# A minibinder against COP9 signalosome subunit 8

The surface covered by the binder was a largely helical patch near the N-terminus of Trichuris COP9 signalosome complex subunit 8, mixing acidic, hydrophobic and basic side chains. All structures and binding outcomes described here were computed, not measured.

Target sequence: MEEEPMLGGVELLEEKELHGFLSQEEYTELLAAYISQNELQLALFLWRRLPSHLKKESSDLTAIWEVGKSLIRMEYSSALAALNRDWSDKMKPIVETIRTSVNNYVFTAVEKAYSCISVKSLAALLGRLEDEVLQESLKRGWTADNDPSYLKPVQPAVVEDPNKEDDFVKTMIRQTKFFEHTVAE

Starting 63-residue binder: SDRDMLVAQARRLVEQGKTVDLKSPAGQDNRKRARHVYVSFKALPDPDREVYELMAALKEAYL

Here is the predicted structure of the unmutated complex.
Amino acid sequence: MEEEPMLGGVELLEEKELHGFLSQEEYTELLAAYISQNELQLALFLWRRLPSHLKKESSDLTAIWEVGKSLIRMEYSSALAALNRDWSDKMKPIVETIRTSVNNYVFTAVEKAYSCISVKSLAALLGRLEDEVLQESLKRGWTADNDPSYLKPVQPAVVEDPNKEDDFVKTMIRQTKFFEHTVAE
Amino acid sequence: SDRDMLVAQARRLVEQGKTVDLKSPAGQDNRKRARHVYVSFKALPDPDREVYELMAALKEAYL
């Protein structure tokens, strides 16, 4: 006898879709949730299976997909810029979740990949003001270099398996190539 | 094509379903993937016989 814990919000939507179809609002919520969780392949498959009339009728759905497309292309400043619009009150909480998730992902990726990065480059990557990026970097424990134009990211306390990092890069390249072929629709 | 990508994923999931422990983390990950392939097949225009057979196989194995 299989007794499962009570389903969460995403799992509830997934179960509902398994047995039927979701409303426009439910599809928008599910798509945004996948994007916030960096489940970009799932977001792409959801977008491709959406009824075409929903794609034409919903500005929130289309707008959130523009964020997802930018993330698939690893265009993080474009993704964060696409979040800068007037969202419905229902969408505002999850849009802020996505903004925070993308911002944290970029900082974490830079921490793993760089021993040193210019404030200008980091600001450009995030599409944010240099002063704002500098302040957040310092709050995260990054340090200034002797040249104040540069920052030293915090180093991870435990280095992950080097093969894991190689697999990460290979996965990103493979996913980017795959998504570019299919997202062009 | 979407169909061809989904068919490839479905075939792999069905084969893996013969040996995977569904209660394991790998089995739960496969069930999640199977759900997404299944609902995507449901949304395809004009599904062919192979798609319907894979839908049934995914449901039997995981859903």
């Amino acid at each position: 006898m299989e007794e499962e814990p009570m389903l969460g919000g995403v799992e509830l939507l997934e179960e509902k879709e398994l047995h039927g179809f979701l409303s426009q609002e439910e599809y928008t919520e599910l798509l945004a949730a996948y994007i916030s969780q960096n489940e970009l392949q799932l977001a792409l498959f959801l977008w491709r299976r959406l009824p075409s009339h929903l794609k034409k009728e919903s500005s929130d759905l289309t707008a959130i997909w523009e964020v997802g497309k930018s993330l698939i292309r690893m265009e993080y400043s474009s993704a964060l810029a696409a979040l800068n619009r007037d969202w419905s009150d229902k969408m505002k909480p999850i849009v802020e979740t996505i903004r925070t998730s993308v911002n944290n992902y970029v900082f974490t990726a830079v921490e793993k990949a760089y021993s040193c990065i210019s404030v200008k480059s980091l600001a450009a990557l995030l599409g944010r003001l240099e002063d704002e990026v500098l302040q957040e970097s310092l709050k995260r424990g990054w340090t200034a270099d002797n040249d104040p134009s540069y920052l030293k990211p915090v180093q991870p306390a435990v280095v992950e398996d080097p093969n894991k990092e190689d697999d990460f890069v290979k996965t990103m390249i493979r996913q980017t190539k795959f998504f570019e072929h299919t997202v062009a629709e | 094509s979407d169909r061809d990508m989904l068919v490839a994923q479905a075939r792999r999931l069905v084969e893996q379903g013969k040996t995977v422990d569904l209660k394991s983390p790998a089995g739960q990950d496969n069930r999640k993937r199977a759900r997404h392939v299944y609902v995507s097949f449901k949304a395809l225009p004009d599904p062919d016989r192979e798609v319907y057979e894979l839908m049934a196989a995914l449901k039997e194995a995981y859903l």

The patch included target Glu14, Glu15, Glu17, Leu18, Leu42, Phe45, Arg48 and Arg49. Substitutions were always in the binder, and their contact partners belonged to the target. Each mutant was compared with the parent, the best design up to then.

## 1. V39L+K59R

The starting design had no reliable docked position, so Val39 (helix 2) and Lys59 (helix 3) had no assignable contacts. Predicted binding was essentially unchanged, and the parent was kept. Leu39 lay against target Glu17, Leu18 and Arg49, without evident benefit, while Arg59 found no stable partner.

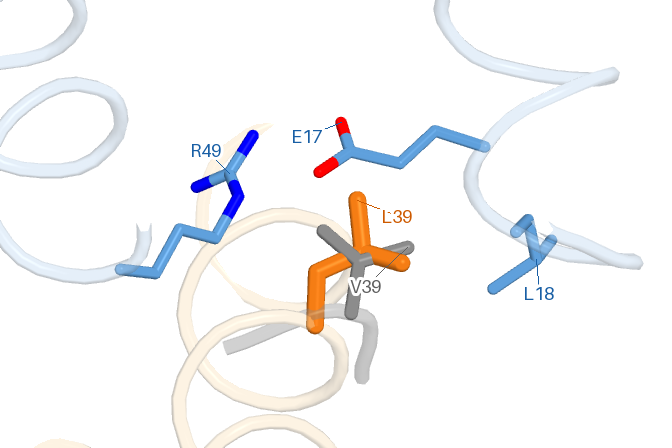
V39L with target Glu17, Leu18 and Arg49; old side chains are gray, new ones orange and target residues blue. In every panel, a dashed line is a polar contact in that particular model; the discussion ignores those that don't recur across predictions.

## 2. D2E+V39H

Asp2 (helix 1) and Val39 likewise had no defined partners. Predicted affinity fell, and both substitutions were dropped. The mutant could not be placed reliably either, leaving no contacts to explain the decline.

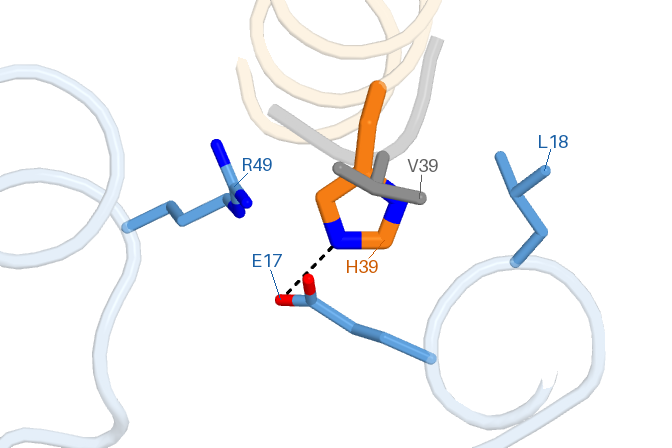
V39H with target Glu17, Leu18 and Arg49.

## 3. A26E+H36R+E60R

Ala26 and His36 (helix 2) and Glu60 (helix 3) had no established contacts. The mutant was predicted to bind more tightly and became the parent. Arg36 rested against target Glu14 and Leu42 and formed a salt bridge with Glu14; Glu26 and Arg60 made no lasting contact. A long, positive side chain beside a glutamate plausibly helped, although H36R was never tested alone.

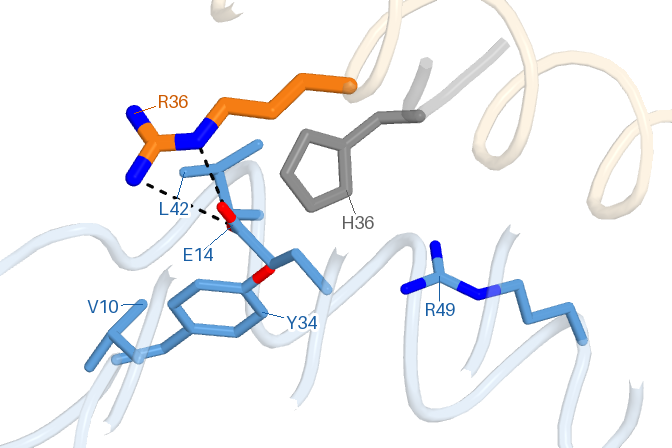
H36R with target Val10, Glu14, Tyr34, Leu42 and Arg49.

## 4. D2E+R31M

Asp2 touched target Phe45 and paired with Arg48, while Arg31 (helix 2) paired with Glu15. Predicted binding was much weaker, so the parent stayed. No dependable docking remained. Methionine cannot form a salt bridge, and the longer glutamate may have fitted poorly despite keeping its charge.

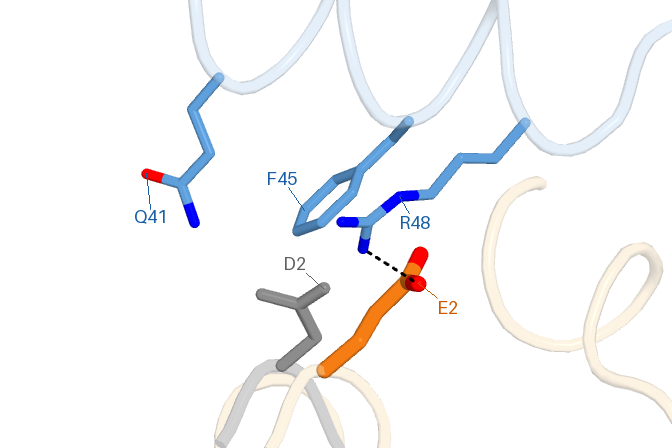
D2E with target Gln41, Phe45 and Arg48.

## 5. V39L+K42L

Val39 contacted target Leu18 and Arg49, and Lys42 (helix 2) lay against Arg49. Predicted affinity rose sharply, and this mutant became the parent. Leu39 reached Glu14, Glu17 and Leu18, with a backbone hydrogen bond to Arg49, while binder Leu42 kept the Arg49 contact. Removing the lysine probably relieved charge repulsion. V39L had brought no gain in mutant 1, so any benefit from it may have depended on the other substitutions.

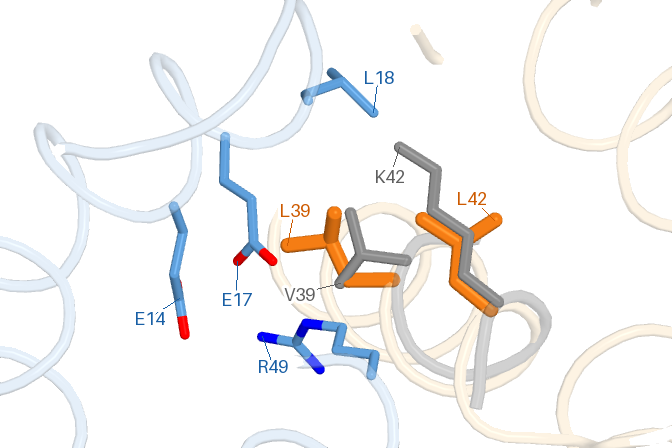
V39L+K42L with target Glu14, Glu17, Leu18 and Arg49.

## 6. R31K+L39Y+S40I

Arg31 paired with target Glu15, Leu39 sat among Glu14, Glu17, Leu18 and Arg49, and Ser40 (helix 2) touched Phe45. The mutant was predicted to bind far more weakly and was discarded. Its placement became uncertain. Tyrosine and isoleucine may have crowded the interface, and lysine may have fallen short of Glu15.

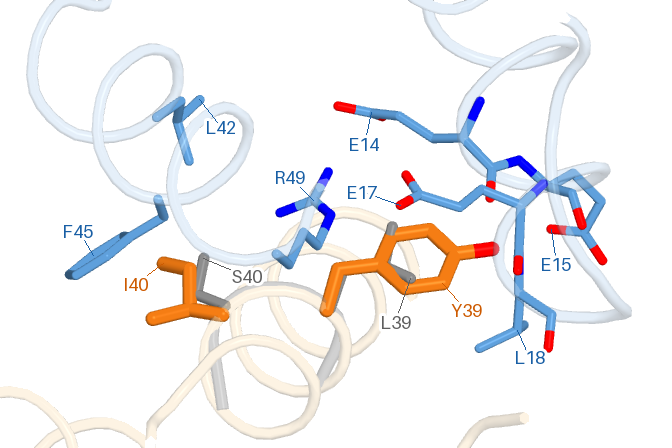
L39Y+S40I, overlaid on the parent's pose, with target Glu14, Glu17, Leu18, Phe45 and Arg49.

## 7. L39I+L63V

Leu39 and the C-terminal loop residue Leu63 both contacted target Leu18. A steep fall in predicted affinity left the parent in place. The mutant had no well-defined binding position. Both replacements were hydrophobic but branched close to the backbone, suggesting that shape mattered at one or both sites.

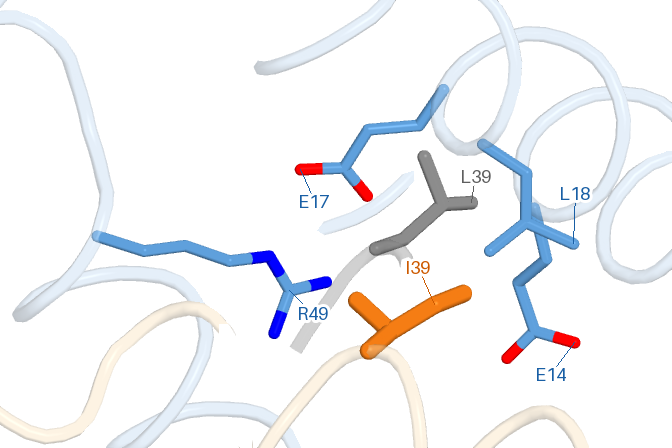
L39I with target Glu14, Glu17, Leu18 and Arg49.

## 8. R35I+L39Y

Arg35 (helix 2) formed salt bridges with target Glu14 and Glu15 and, like Leu39, leaned on Glu14 and Leu18. Predicted binding was far weaker, and neither substitution was retained. Docking was unreliable, perhaps because isoleucine offered the glutamates no charge or because tyrosine was too bulky.

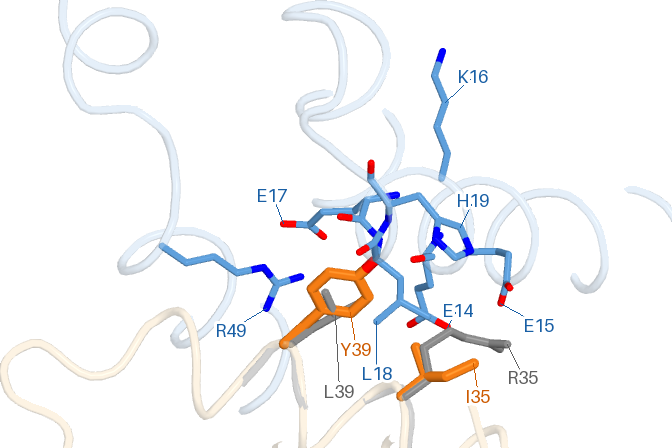
R35I+L39Y, overlaid on the parent's pose, with target Glu14, Glu15, Glu17, Leu18 and Arg49.

## 9. R35N+R36Y+L42F

Arg35 and Arg36 both paired with target Glu14, and binder Leu42 touched Arg49. Predicted affinity fell heavily, so the parent was kept. No convincing complex emerged. Neutralizing both arginines was a likely cause, though the larger phenylalanine could have contributed.

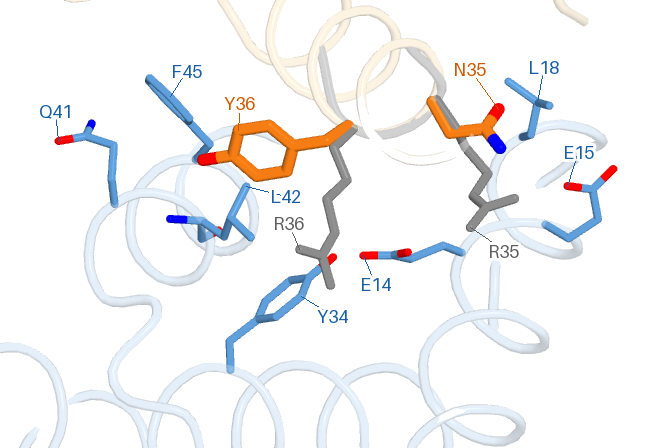
R35N+R36Y, overlaid on the parent's pose, with target Glu14, Glu15, Leu18 and Leu42.

## 10. D29E+K59R

Neither Asp29 (helix 2) nor Lys59 consistently touched the target. Predicted binding held level, and the parent remained. Glu29 stayed clear and Arg59 only grazed Leu18, as might be expected of conservative changes outside the main interface.

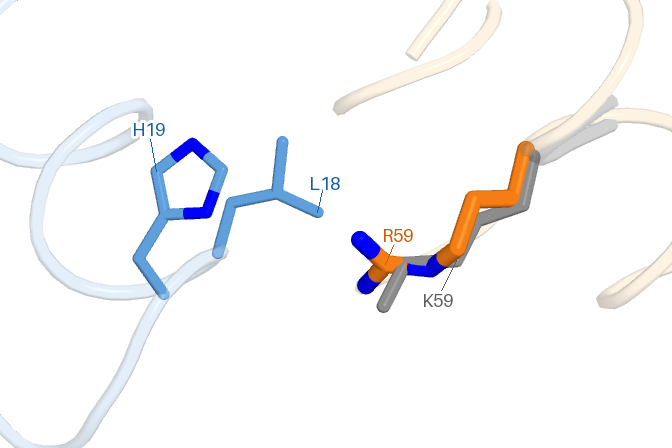
K59R with target Leu18 and His19.

## 11. D2T+K32R+L63I

Asp2 engaged target Phe45 and Arg48, Lys32 (helix 2) brushed Glu11, and Leu63 met Leu18. This mutant was predicted to bind much more weakly and was set aside. Thr2 and Ile63 kept the packing contacts, and Arg32 settled against Glu11. The salt bridge to Arg48 disappeared, making it the most visible candidate for the loss.

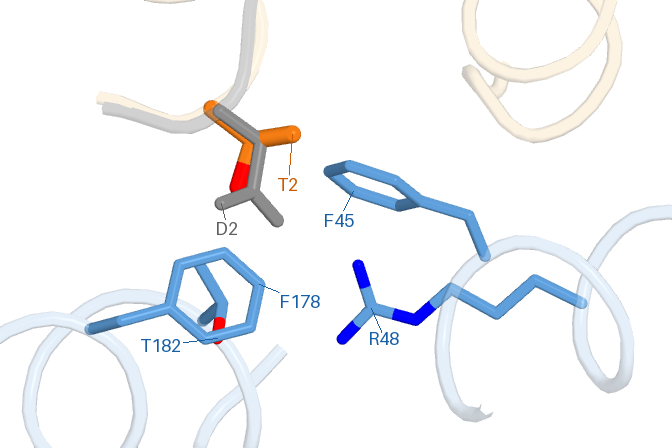
D2T, with the parent overlaid on the mutant's pose, beside target Phe45, Arg48, Phe178 and Thr182.

## 12. D2L+S40D+A43L

Asp2, Ser40 and Ala43 (helix 2) all bordered target Phe45, with Asp2 also bridging to Arg48. Predicted affinity fell sharply, and the parent stayed. The mutant could not be docked with confidence. Besides removing the partner of Arg48, the substitutions may have forced charge and bulk against the aromatic ring.

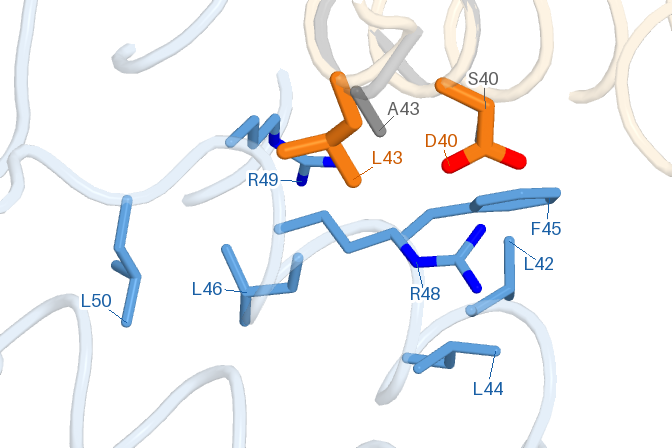
S40D+A43L, overlaid on the parent's pose, with target Leu42, Phe45, Arg48 and Arg49.

## 13. R12E+K59R

Arg12 (helix 1) and Lys59 lacked stable target contacts. There was no appreciable change in predicted affinity, and the parent was retained. Glu12 found no partner and Arg59 again skimmed Leu18; the charge reversal was presumably tolerated because it lay outside the interface.

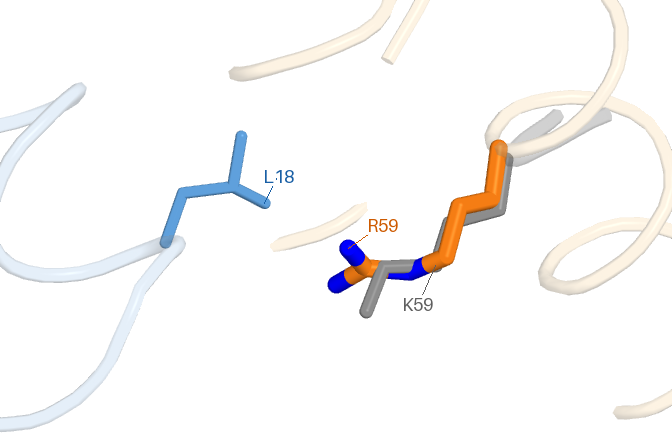
K59R with target Leu18.

## 14. L39F+A43G

Leu39 contacted target Glu14, Glu17, Leu18 and Arg49, while Ala43 rested on Phe45. Predicted binding was much weaker, and the mutant was dropped. Phe39 kept those contacts except Glu17, and Gly43 exchanged Phe45 for a backbone hydrogen bond to Arg48. The binder shifted: Met5 left target Gln41 and Phe45 for Phe168 and Thr171, Leu6 reached Phe168, and Arg31 lost Glu15. The new contacts apparently did not compensate.

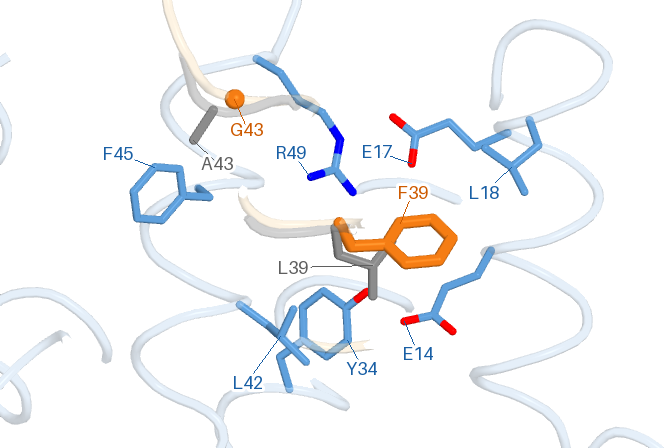
L39F+A43G, with the parent overlaid on the mutant's pose, beside target Glu14, Glu17, Leu18, Phe45 and Arg49.

## 15. L6Q+S40G

Leu6 (helix 1) and Ser40 both lay against target Phe45. A large fall in predicted affinity kept the parent in place. Gln6 still touched Phe45, but Gly40 only brushed Phe45 and Arg49, and binder Met5 lost Gln41 and Phe45. A more polar residue and a missing side chain probably loosened packing around the ring.

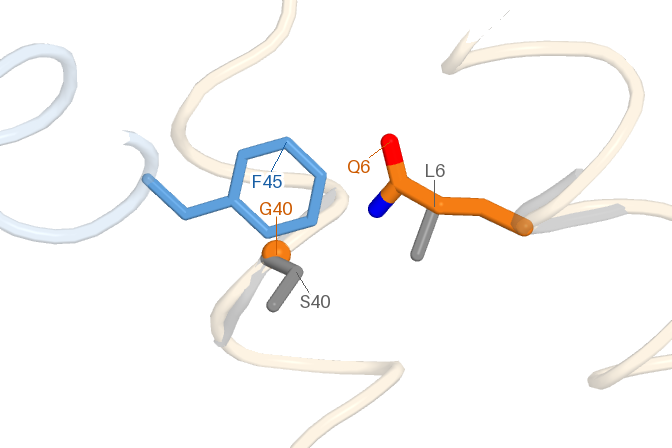
L6Q+S40G, with the parent overlaid on the mutant's pose, beside target Phe45.

## 16. D2L+A43I

Asp2 and Ala43 flanked target Phe45, and Asp2 paired with Arg48. The mutant was predicted to bind far more weakly and was not kept. Leu2 retained only Phe45, while Ile43 contacted Phe45, Arg48 and Arg49. The binder moved, bringing Gln9 to target Phe168 and Leu39 against Arg49, while Met5 lost Gln41 and both Met5 and Leu6 left Phe45. The missing salt bridge or added bulk may have displaced helix 1.

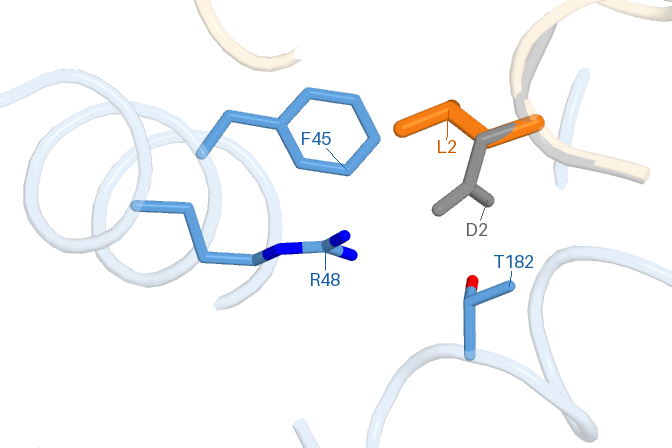
D2L, with the parent overlaid on the mutant's pose, beside target Phe45, Arg48 and Thr182.

## 17. R31K+R35M+L63Q

Arg31 paired with target Glu15, Arg35 with Glu14 and Glu15, and Leu63 touched Leu18. Predicted binding was weaker, and the parent stood. In a shifted complex, Lys31 lacked a stable partner, Gln63 scarcely reached Leu18, and Met35 lay along Glu14, Glu15 and Leu18 without salt bridges. Methionine's long chain may have preserved packing and limited the loss.

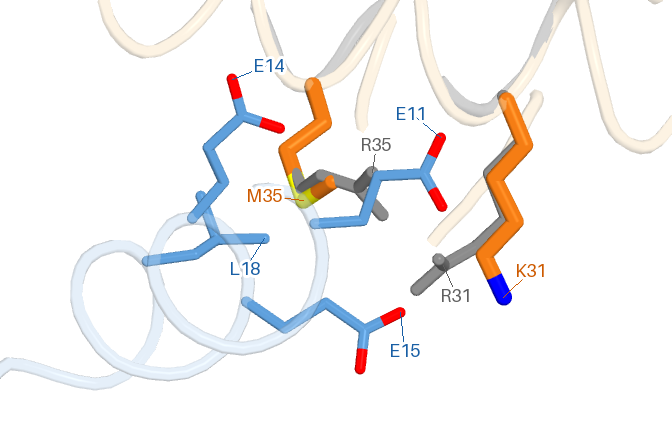
R31K+R35M with target Glu11, Glu14, Glu15 and Leu18.

## What the target wanted from a binder

The best design was mutant 5, carrying A26E+H36R+V39L+K42L+E60R. It had a confidently modelled interface and far stronger predicted binding than the start.

Final sequence: SDRDMLVAQARRLVEQGKTVDLKSPEGQDNRKRARRVYLSFLALPDPDREVYELMAALKRAYL

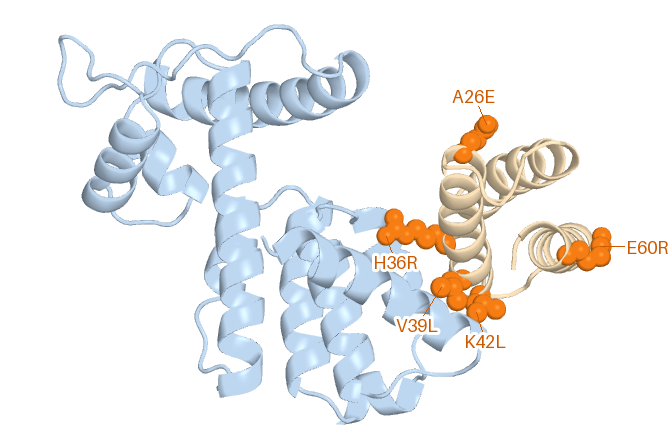
The final complex, with the target pale blue, the binder pale orange and side chains differing from the start as orange spheres.

The predictions favored complementary charges: binder arginines at 31, 35 and 36 facing target Glu14 and Glu15, and aspartate at 2 facing Arg48. Around target Leu18, they favored leucines at 39 and 63, alongside binder Tyr38. Beside target Arg49, neutral leucine at 42 was preferred to lysine. Target Phe45 was best accommodated by binder Met5 and Leu6, together with the small side chains of Ser40 and Ala43.

Predicted affinity fell in mutants that removed these salt bridges, placed aromatic residues or isoleucine at 39, or put larger residues or glycine at 40 or 43. Changes at 12, 29 and 59 made little difference. Because every mutant combined substitutions, these preferences remained inferences rather than isolated effects.